Our starting design is a helical minibinder of 89 residues, and it sits with its second and third helices against a helix-turn-helix transcriptional regulator from Myxococcaceae. Nothing here is measured: every structure and every effect on binding is a computational prediction.

Here is the target: MRAARLRAGLPQTEVARLVAISRNAYSRLERGRMLPSLATLYRLCTVLSATPNELLGYPAALPSDVVAAAKDALRRRVRQLDGYHVLALVQLLSTGR

And here is the starting binder: SEIETAKADMIAADGELKQAEADGKSPKELIRYTDYAFDKAMAQGLAVRNKFMAGQPLSKQDVDDAKDALILMLSLLFDRSLLVYELNN

The binder's helix 2 lies along the end of the target chain, from L87 to R97. Helix 3 covers hydrophobic target residues such as V78, V86 and L93, and forms salt bridges with target K71 and R79. We compare each mutant with the parent sequence, meaning the best design so far. Mutations are always in the binder.

Let's talk about D68->T. This helix 3 aspartate forms a salt bridge with target R79. The mutation is predicted to hurt binding, so the parent sequence stays. Threonine finds no lasting partner, although binder F78 picks up target V67. The likely cost is giving up a charge pair for too little in return.

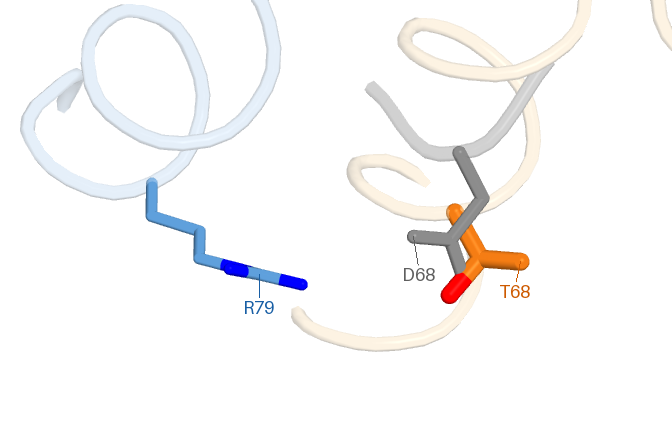
D68->T beside target R79, with the old side chain in gray, the new one in orange and the target in blue. The close-ups each come from a single predicted structure, whose polar contacts are dashed; the text follows the consensus of the predictions, so the two can differ.

Next door is K67->F. The lysine lies against target V78, R79 and V86, and hydrogen-bonds to the backbone of R79 and L81. Set against the parent sequence, this mutant's predicted affinity comes out far behind. No reliable pose emerges. Phenylalanine can't donate those hydrogen bonds, and its rigid ring may fit poorly where a flexible chain lies.

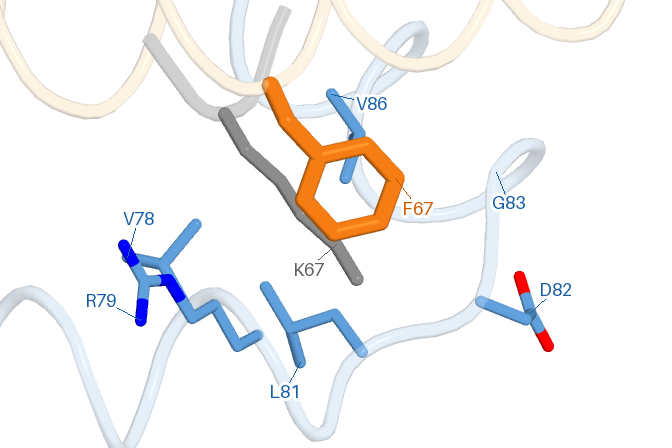
K67->F among target V78, R79, L81 and V86.

On helix 2 we check L46->E, where the leucine rests on target V90 and S94. In silico, it looks like a downgrade. Glutamate hydrogen-bonds to S94 but gives up V90, and binder R49 loses target L87. A polar bond seems a poor trade for hydrophobic cover here.

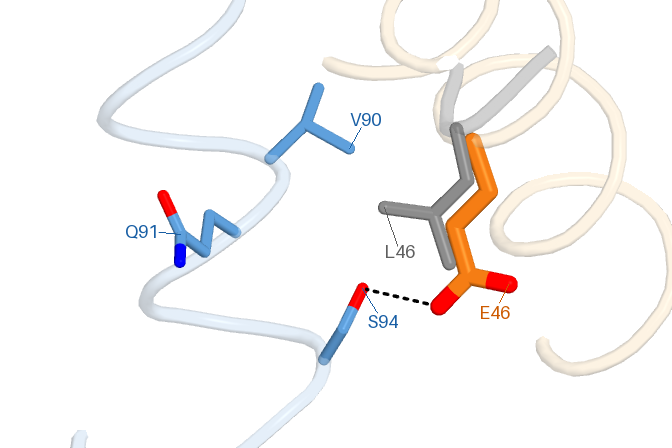
L46->E with target V90, Q91 and S94.

D79->P replaces the helix 3 aspartate that pairs with target K71. By the prediction, it seems to hurt binding badly. Proline holds no steady contact, though binder S75 now leans on target K71. The salt bridge is gone, and proline, lacking a backbone NH, probably disturbs the helix too.

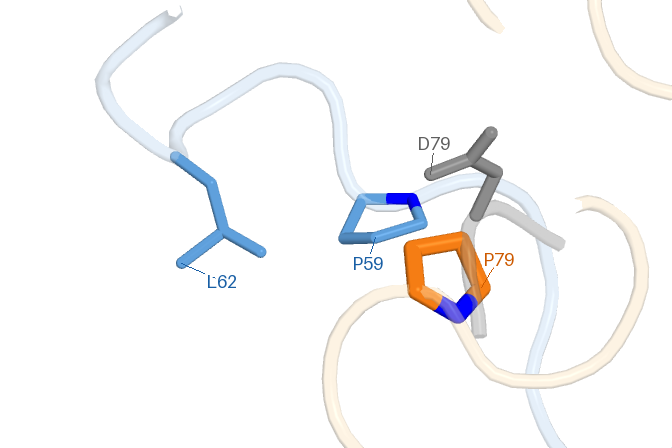
D79->P with target P59 and L62, the old binder overlaid on the new pose.

Now look at F38->N + L46->M + L70->W. On helix 2, F38 touches target R97, and L46 touches target V90 and S94. On helix 3, L70 nestles among target V78, V86, L89 and V90. The predicted call is sharply reduced binding, and the complex has no trustworthy pose. Tryptophan may be too large for the leucine's niche, but we can't separate it from the other mutations.

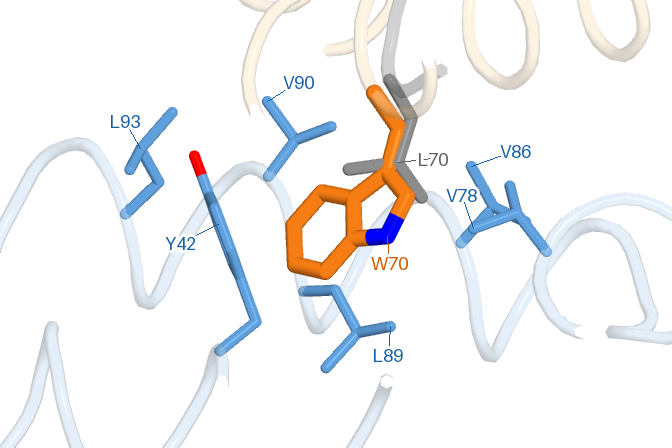
L70->W amid target V78, V86, L89 and V90.

Let's take L77->A + F78->V, on helix 3, where L77 meets target N53 and F78 meets target L35. Predicted binding hardly changes, and we keep the parent sequence. Alanine only grazes N53, while valine brushes target L56, V67 and L74. Apparently these two large side chains contribute little as they stand.

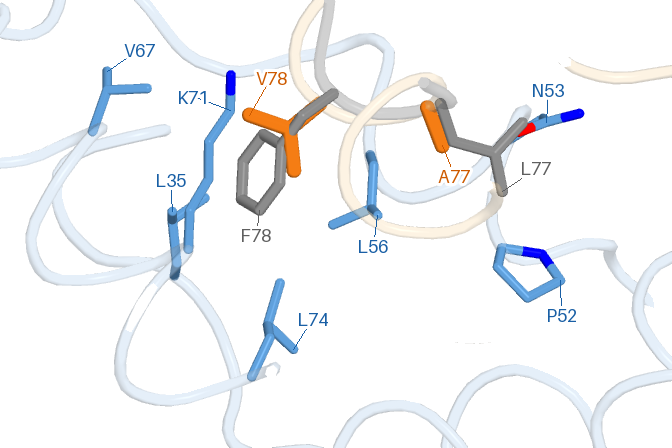
L77->A + F78->V with target L35, N53, L56, V67 and L74.

In L77->H + L82->P, we replace the helix 3 leucines that touch target N53 and V67, respectively. Computed affinity comes out behind the parent sequence. Neither new residue keeps a stable contact. Since position 77 has just tolerated alanine, I suspect the proline in the helix, though histidine could carry its own penalty.

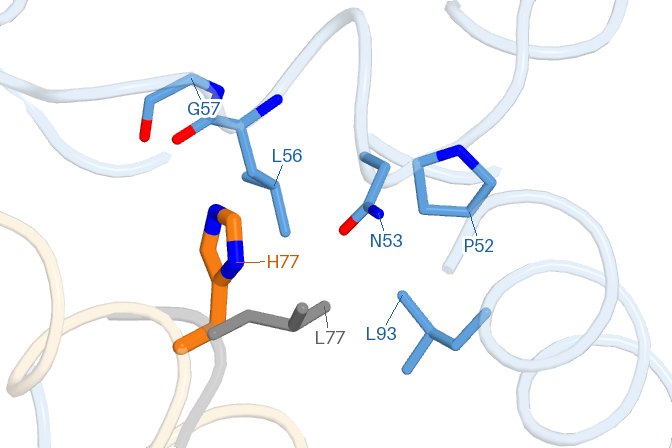
L77->H near target P52, N53 and L56.

Next we check F38->Y + R49->L + F78->G. F38 lies on target R97, R49 of helix 2 on target L87 and Q91, and F78 on target L35. Computationally, this looks like a weaker binder. Leucine keeps the arginine's partners, and binder M42 gains target L93, but tyrosine merely skims that L93 and glycine scarcely reaches target Y58. Lost packing and a flexible glycine within a helix could both contribute.

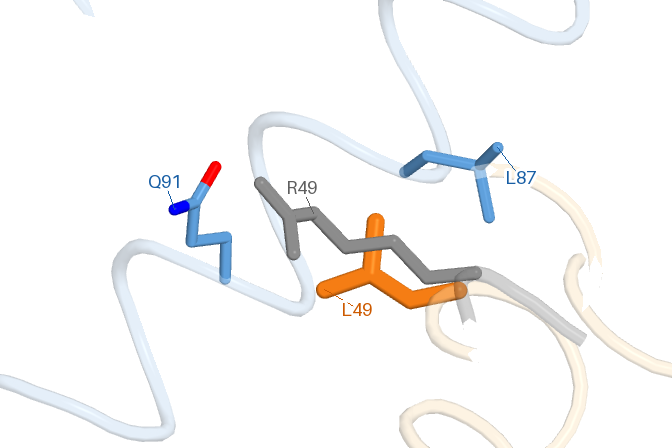
R49->L against target L87 and Q91.

D68->I returns us to the aspartate paired with target R79. This seems not to matter for predicted binding, so the parent sequence stands. The pose moves, however. Isoleucine settles on target L38, Y42, P52 and L56, while binder K7, M10 and I11 reach target Y42, L38 and A39, respectively. That new packing may repay the lost salt bridge in a way threonine doesn't.

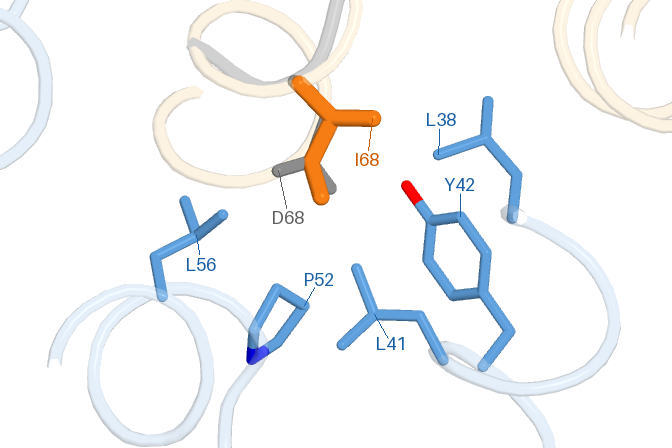
D68->I with target L38, Y42, P52 and L56, the old binder overlaid on the new pose.

Look now at S75->W, where a small helix 3 serine only just reaches target K71 and L74. The predicted call is enhanced binding, and this becomes the parent sequence. Tryptophan lies against target K71 and R75 and hydrogen-bonds to the K71 backbone, while binder F78 gains target V67. Lysine and arginine have long hydrocarbon stems beneath their charges, and a broad ring probably covers surface that serine leaves unused.

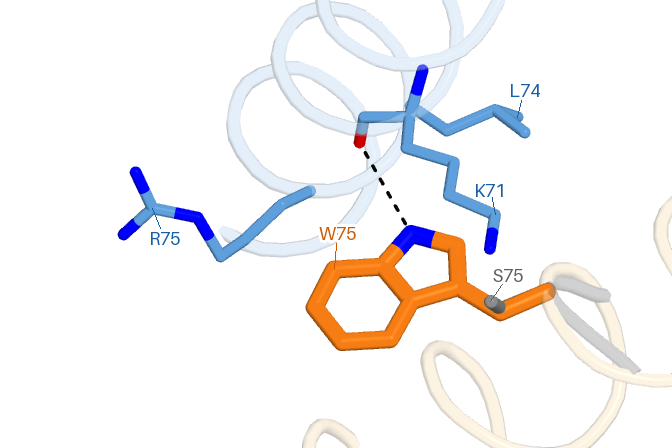
S75->W with target K71, L74 and R75, the old binder overlaid on the new pose.

Let's talk about V48->L + F78->I. V48, on helix 2, touches target L87, and F78 now lies on target V67 and K71. The pair is predicted to help binding, and both mutations join W75 in the parent sequence. Isoleucine contacts target L35 and K71, whereas leucine only grazes target L87. Elsewhere, binder F52 gains target Y84, binder L77 gains target P52, and binder S81 hydrogen-bonds to the backbone of target Y58. The helices may seat more comfortably, though neither mutation can claim that alone.

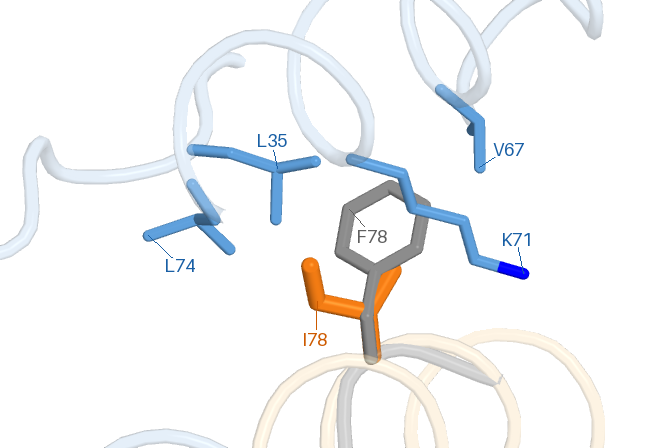
F78->I with target L35, V67 and K71, the old binder overlaid on the new pose.

E21->V + M53->K + Y85->F changes each helix in turn. E21 and M53 have no steady hold on the target, while Y85 lies on the target loop at P59, A60 and A61. Predicted affinity comes out ahead of the parent sequence, so we carry all three forward. V21 and K53 still have no lasting partner, and phenylalanine keeps A60 and A61. Binder S81 gains target P59 but loses its bond to Y58, and binder L77 and L82 let go of target P52 and A60. These contacts don't explain the gain.

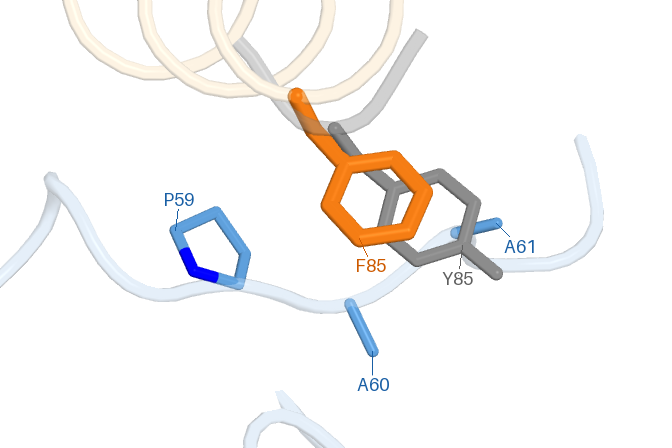
Y85->F beside target P59, A60 and A61.

Back on helix 2, we check D39->E + L46->H. D39 forms a salt bridge with target R97, and L46 covers target V90 and S94. In silico, this looks like a step down. The longer glutamate loses the bridge despite keeping the charge. Histidine hydrogen-bonds to S94 but leaves V90, as glutamate does at position 46, so either mutation could be costly.

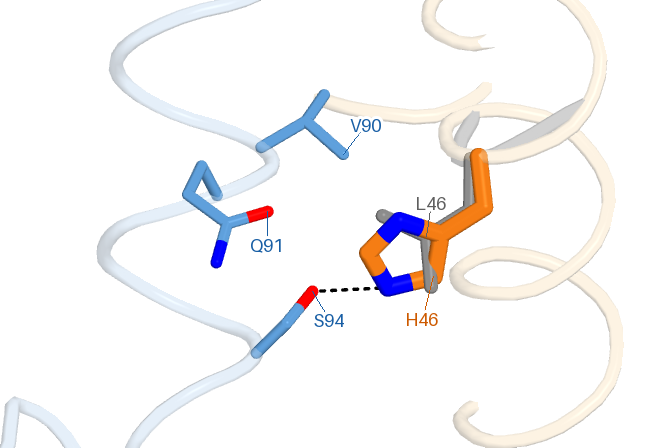
L46->H with target V90, Q91 and S94.

With D35->N + W75->S, we change a helix 2 aspartate paired with target R97, along with the tryptophan on target K71 and R75. As modelled, this seems to hurt binding. Asparagine only brushes R97 and serine only brushes K71. Binder L74 also loses target L74, though binder F85 gains target P59. Undoing the helpful tryptophan probably accounts for part of the drop, and the missing charge may add to it.

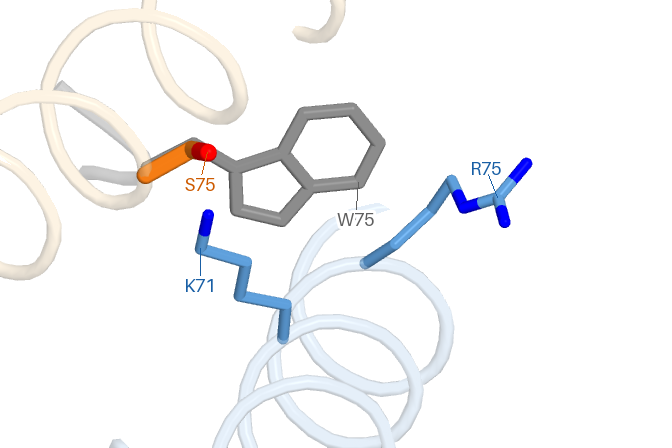
W75->S beside target K71 and R75.

Now look at M42->Q + L77->R. M42, on helix 2, touches target S94, and L77 currently rests on target L56. The predicted call is reduced binding. Yet glutamine keeps S94, and arginine keeps L56 while adding packing and a hydrogen bond at target N53. Contacts along the target's Y58 to A60 stretch also reshuffle. None of this clearly explains the loss, though partly burying polar groups may be expensive.

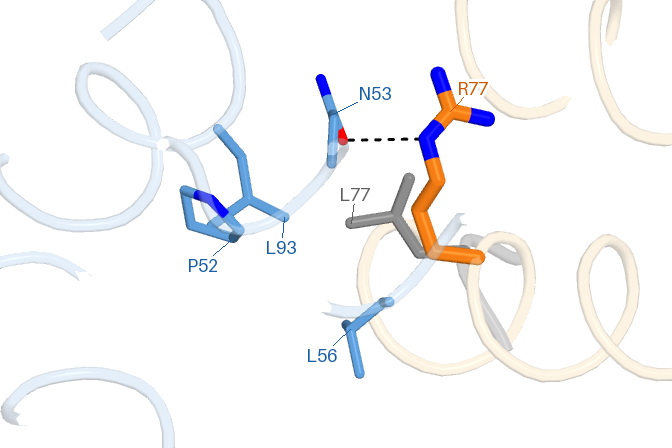
L77->R among target P52, N53, L56 and L93.

Let's turn to F52->Y + A66->V + I71->P. F52, on helix 2, sits on target L87. On helix 3, A66 lightly touches target V86 and L87, and I71 fits against target R75, V78 and R79. The combination is predicted to hurt binding severely, and it leaves no dependable pose to inspect. Proline in the middle of the main binding helix is my suspect, but it isn't tested alone.

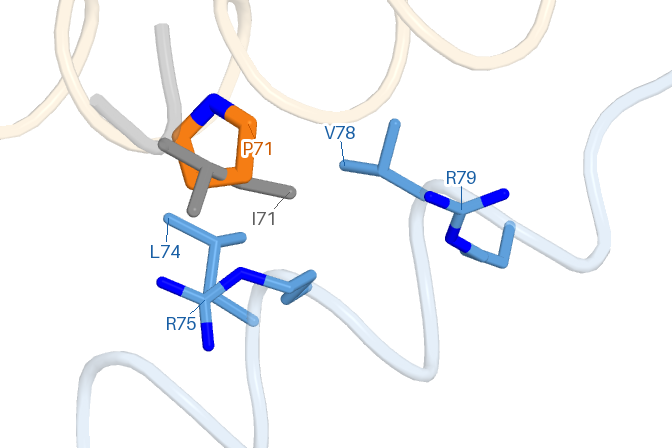
I71->P with target L74, R75, V78 and R79.

Consider R49->L + I71->K + S81->I. R49 lies on target L87 and Q91, and I71 on target R75, V78 and R79. S81, on helix 3, hydrogen-bonds to the backbone of target L56 and touches target P59. Computed affinity falls far behind the parent sequence, and the pose is again uncertain. Lysine would put a positive charge beside the target's arginines, and isoleucine lacks serine's hydroxyl. Both are plausible causes.

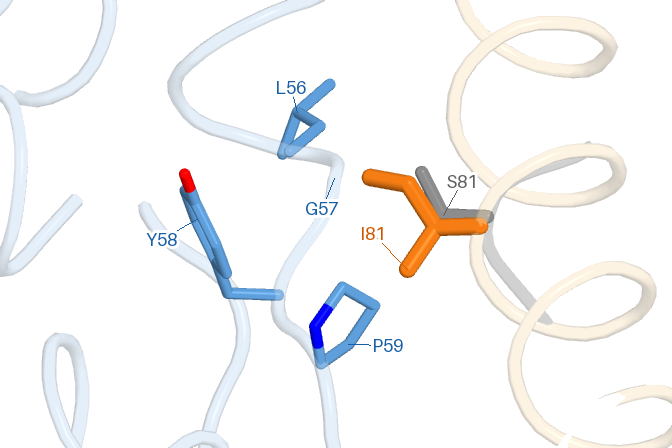
S81->I with target L56, G57, Y58 and P59, the mutant overlaid on the earlier design's pose.

We check D35->Y + L82->Y, where D35 pairs with target R97 and L82 touches target V67. The prediction looks like a downgrade. Y35 hardly reaches R97, while Y82 keeps V67, adds target P59 and L62, and hydrogen-bonds to the L62 backbone. Binder L77 gains target P52, and binder L74 loses target L74. Perhaps the lost salt bridge and leucine contact outweigh the additions.

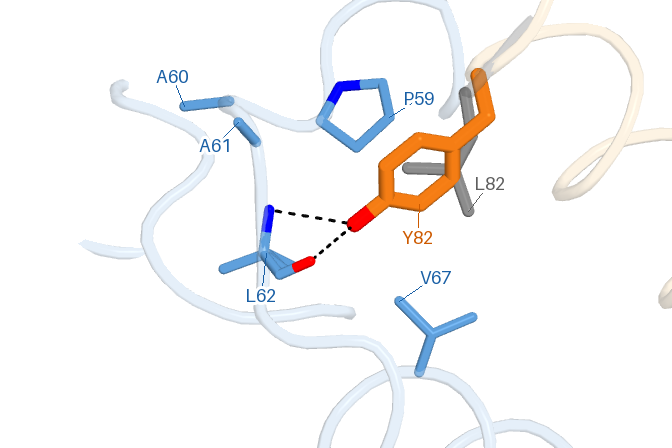
L82->Y against target P59, L62 and V67.

Take F38->Q + I78->P + R80->M. F38 lies on target R97, I78 touches target L35 and K71, and R80, on helix 3, holds its positive charge near that same R97. In the prediction, this seems to hurt binding greatly. The pose shifts, with methionine on target V67 and K71 and no steady partner for glutamine or proline. Binder D79 loses its salt bridge, and binder S81 loses target L56 and P59. Proline may distort the helix, masking any benefit from removing the charge repulsion.

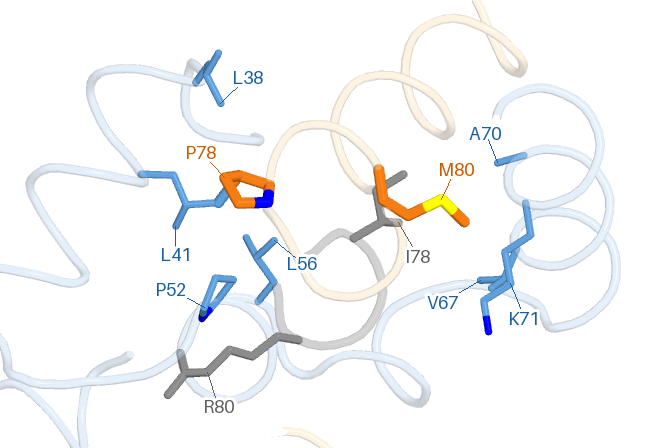
I78->P + R80->M with target L38, L56, V67 and K71, the old binder overlaid on the new pose.

The best design overall therefore carries E21->V + V48->L + M53->K + S75->W + F78->I + Y85->F. It is predicted to bind far better than the start, and its interface is modelled with confidence.

Here is its sequence: SEIETAKADMIAADGELKQAVADGKSPKELIRYTDYAFDKAMAQGLALRNKFKAGQPLSKQDVDDAKDALILMLWLLIDRSLLVFELNN

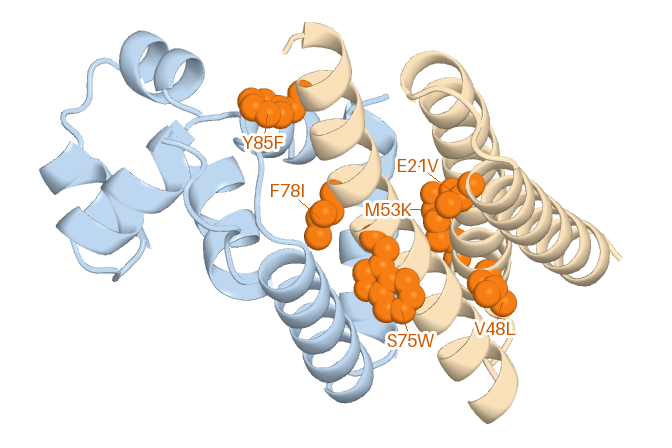
The whole final complex, with the target in pale blue, the binder in pale orange and the side chains that differ from the start as orange spheres.

So what does this target want? The predictions favor a hydrophobic face on binder helix 3, where L70, I71, M73 and L74 cover the target's surface around V78, V86, V90 and L93. Beside it, they favor lysine at binder position 67, bonded to the target backbone, and tryptophan at 75, across target K71 and R75. That tryptophan is the only gain traced to a single mutation. Binder I78 and F85 belong to the best interface too, but both arrive with other mutations.

On helix 2, the predictions favor leucine at 46 over a polar residue facing target V90, with binder M42 on target S94 and binder R49 and F52 on target L87. They also favor acids opposite the target's basic residues: binder D35 and D39 at target R97, where binder F38 also packs, and binder D79 at target K71. Further along helix 3, the best design keeps serine at 81, bonded to the backbone of target L56, and leucine at 82, against target V67.

They argue against proline in helix 3, since every mutant containing one falls behind, and against surrendering a salt bridge without compensation. More tentatively, because the evidence comes from combined mutations, they disfavor extra bulk at binder position 70 and positive charge at 71 or 77. And where a mutant swaps hydrophobic packing for a new hydrogen bond, as at position 46, the predictions favor keeping the packing.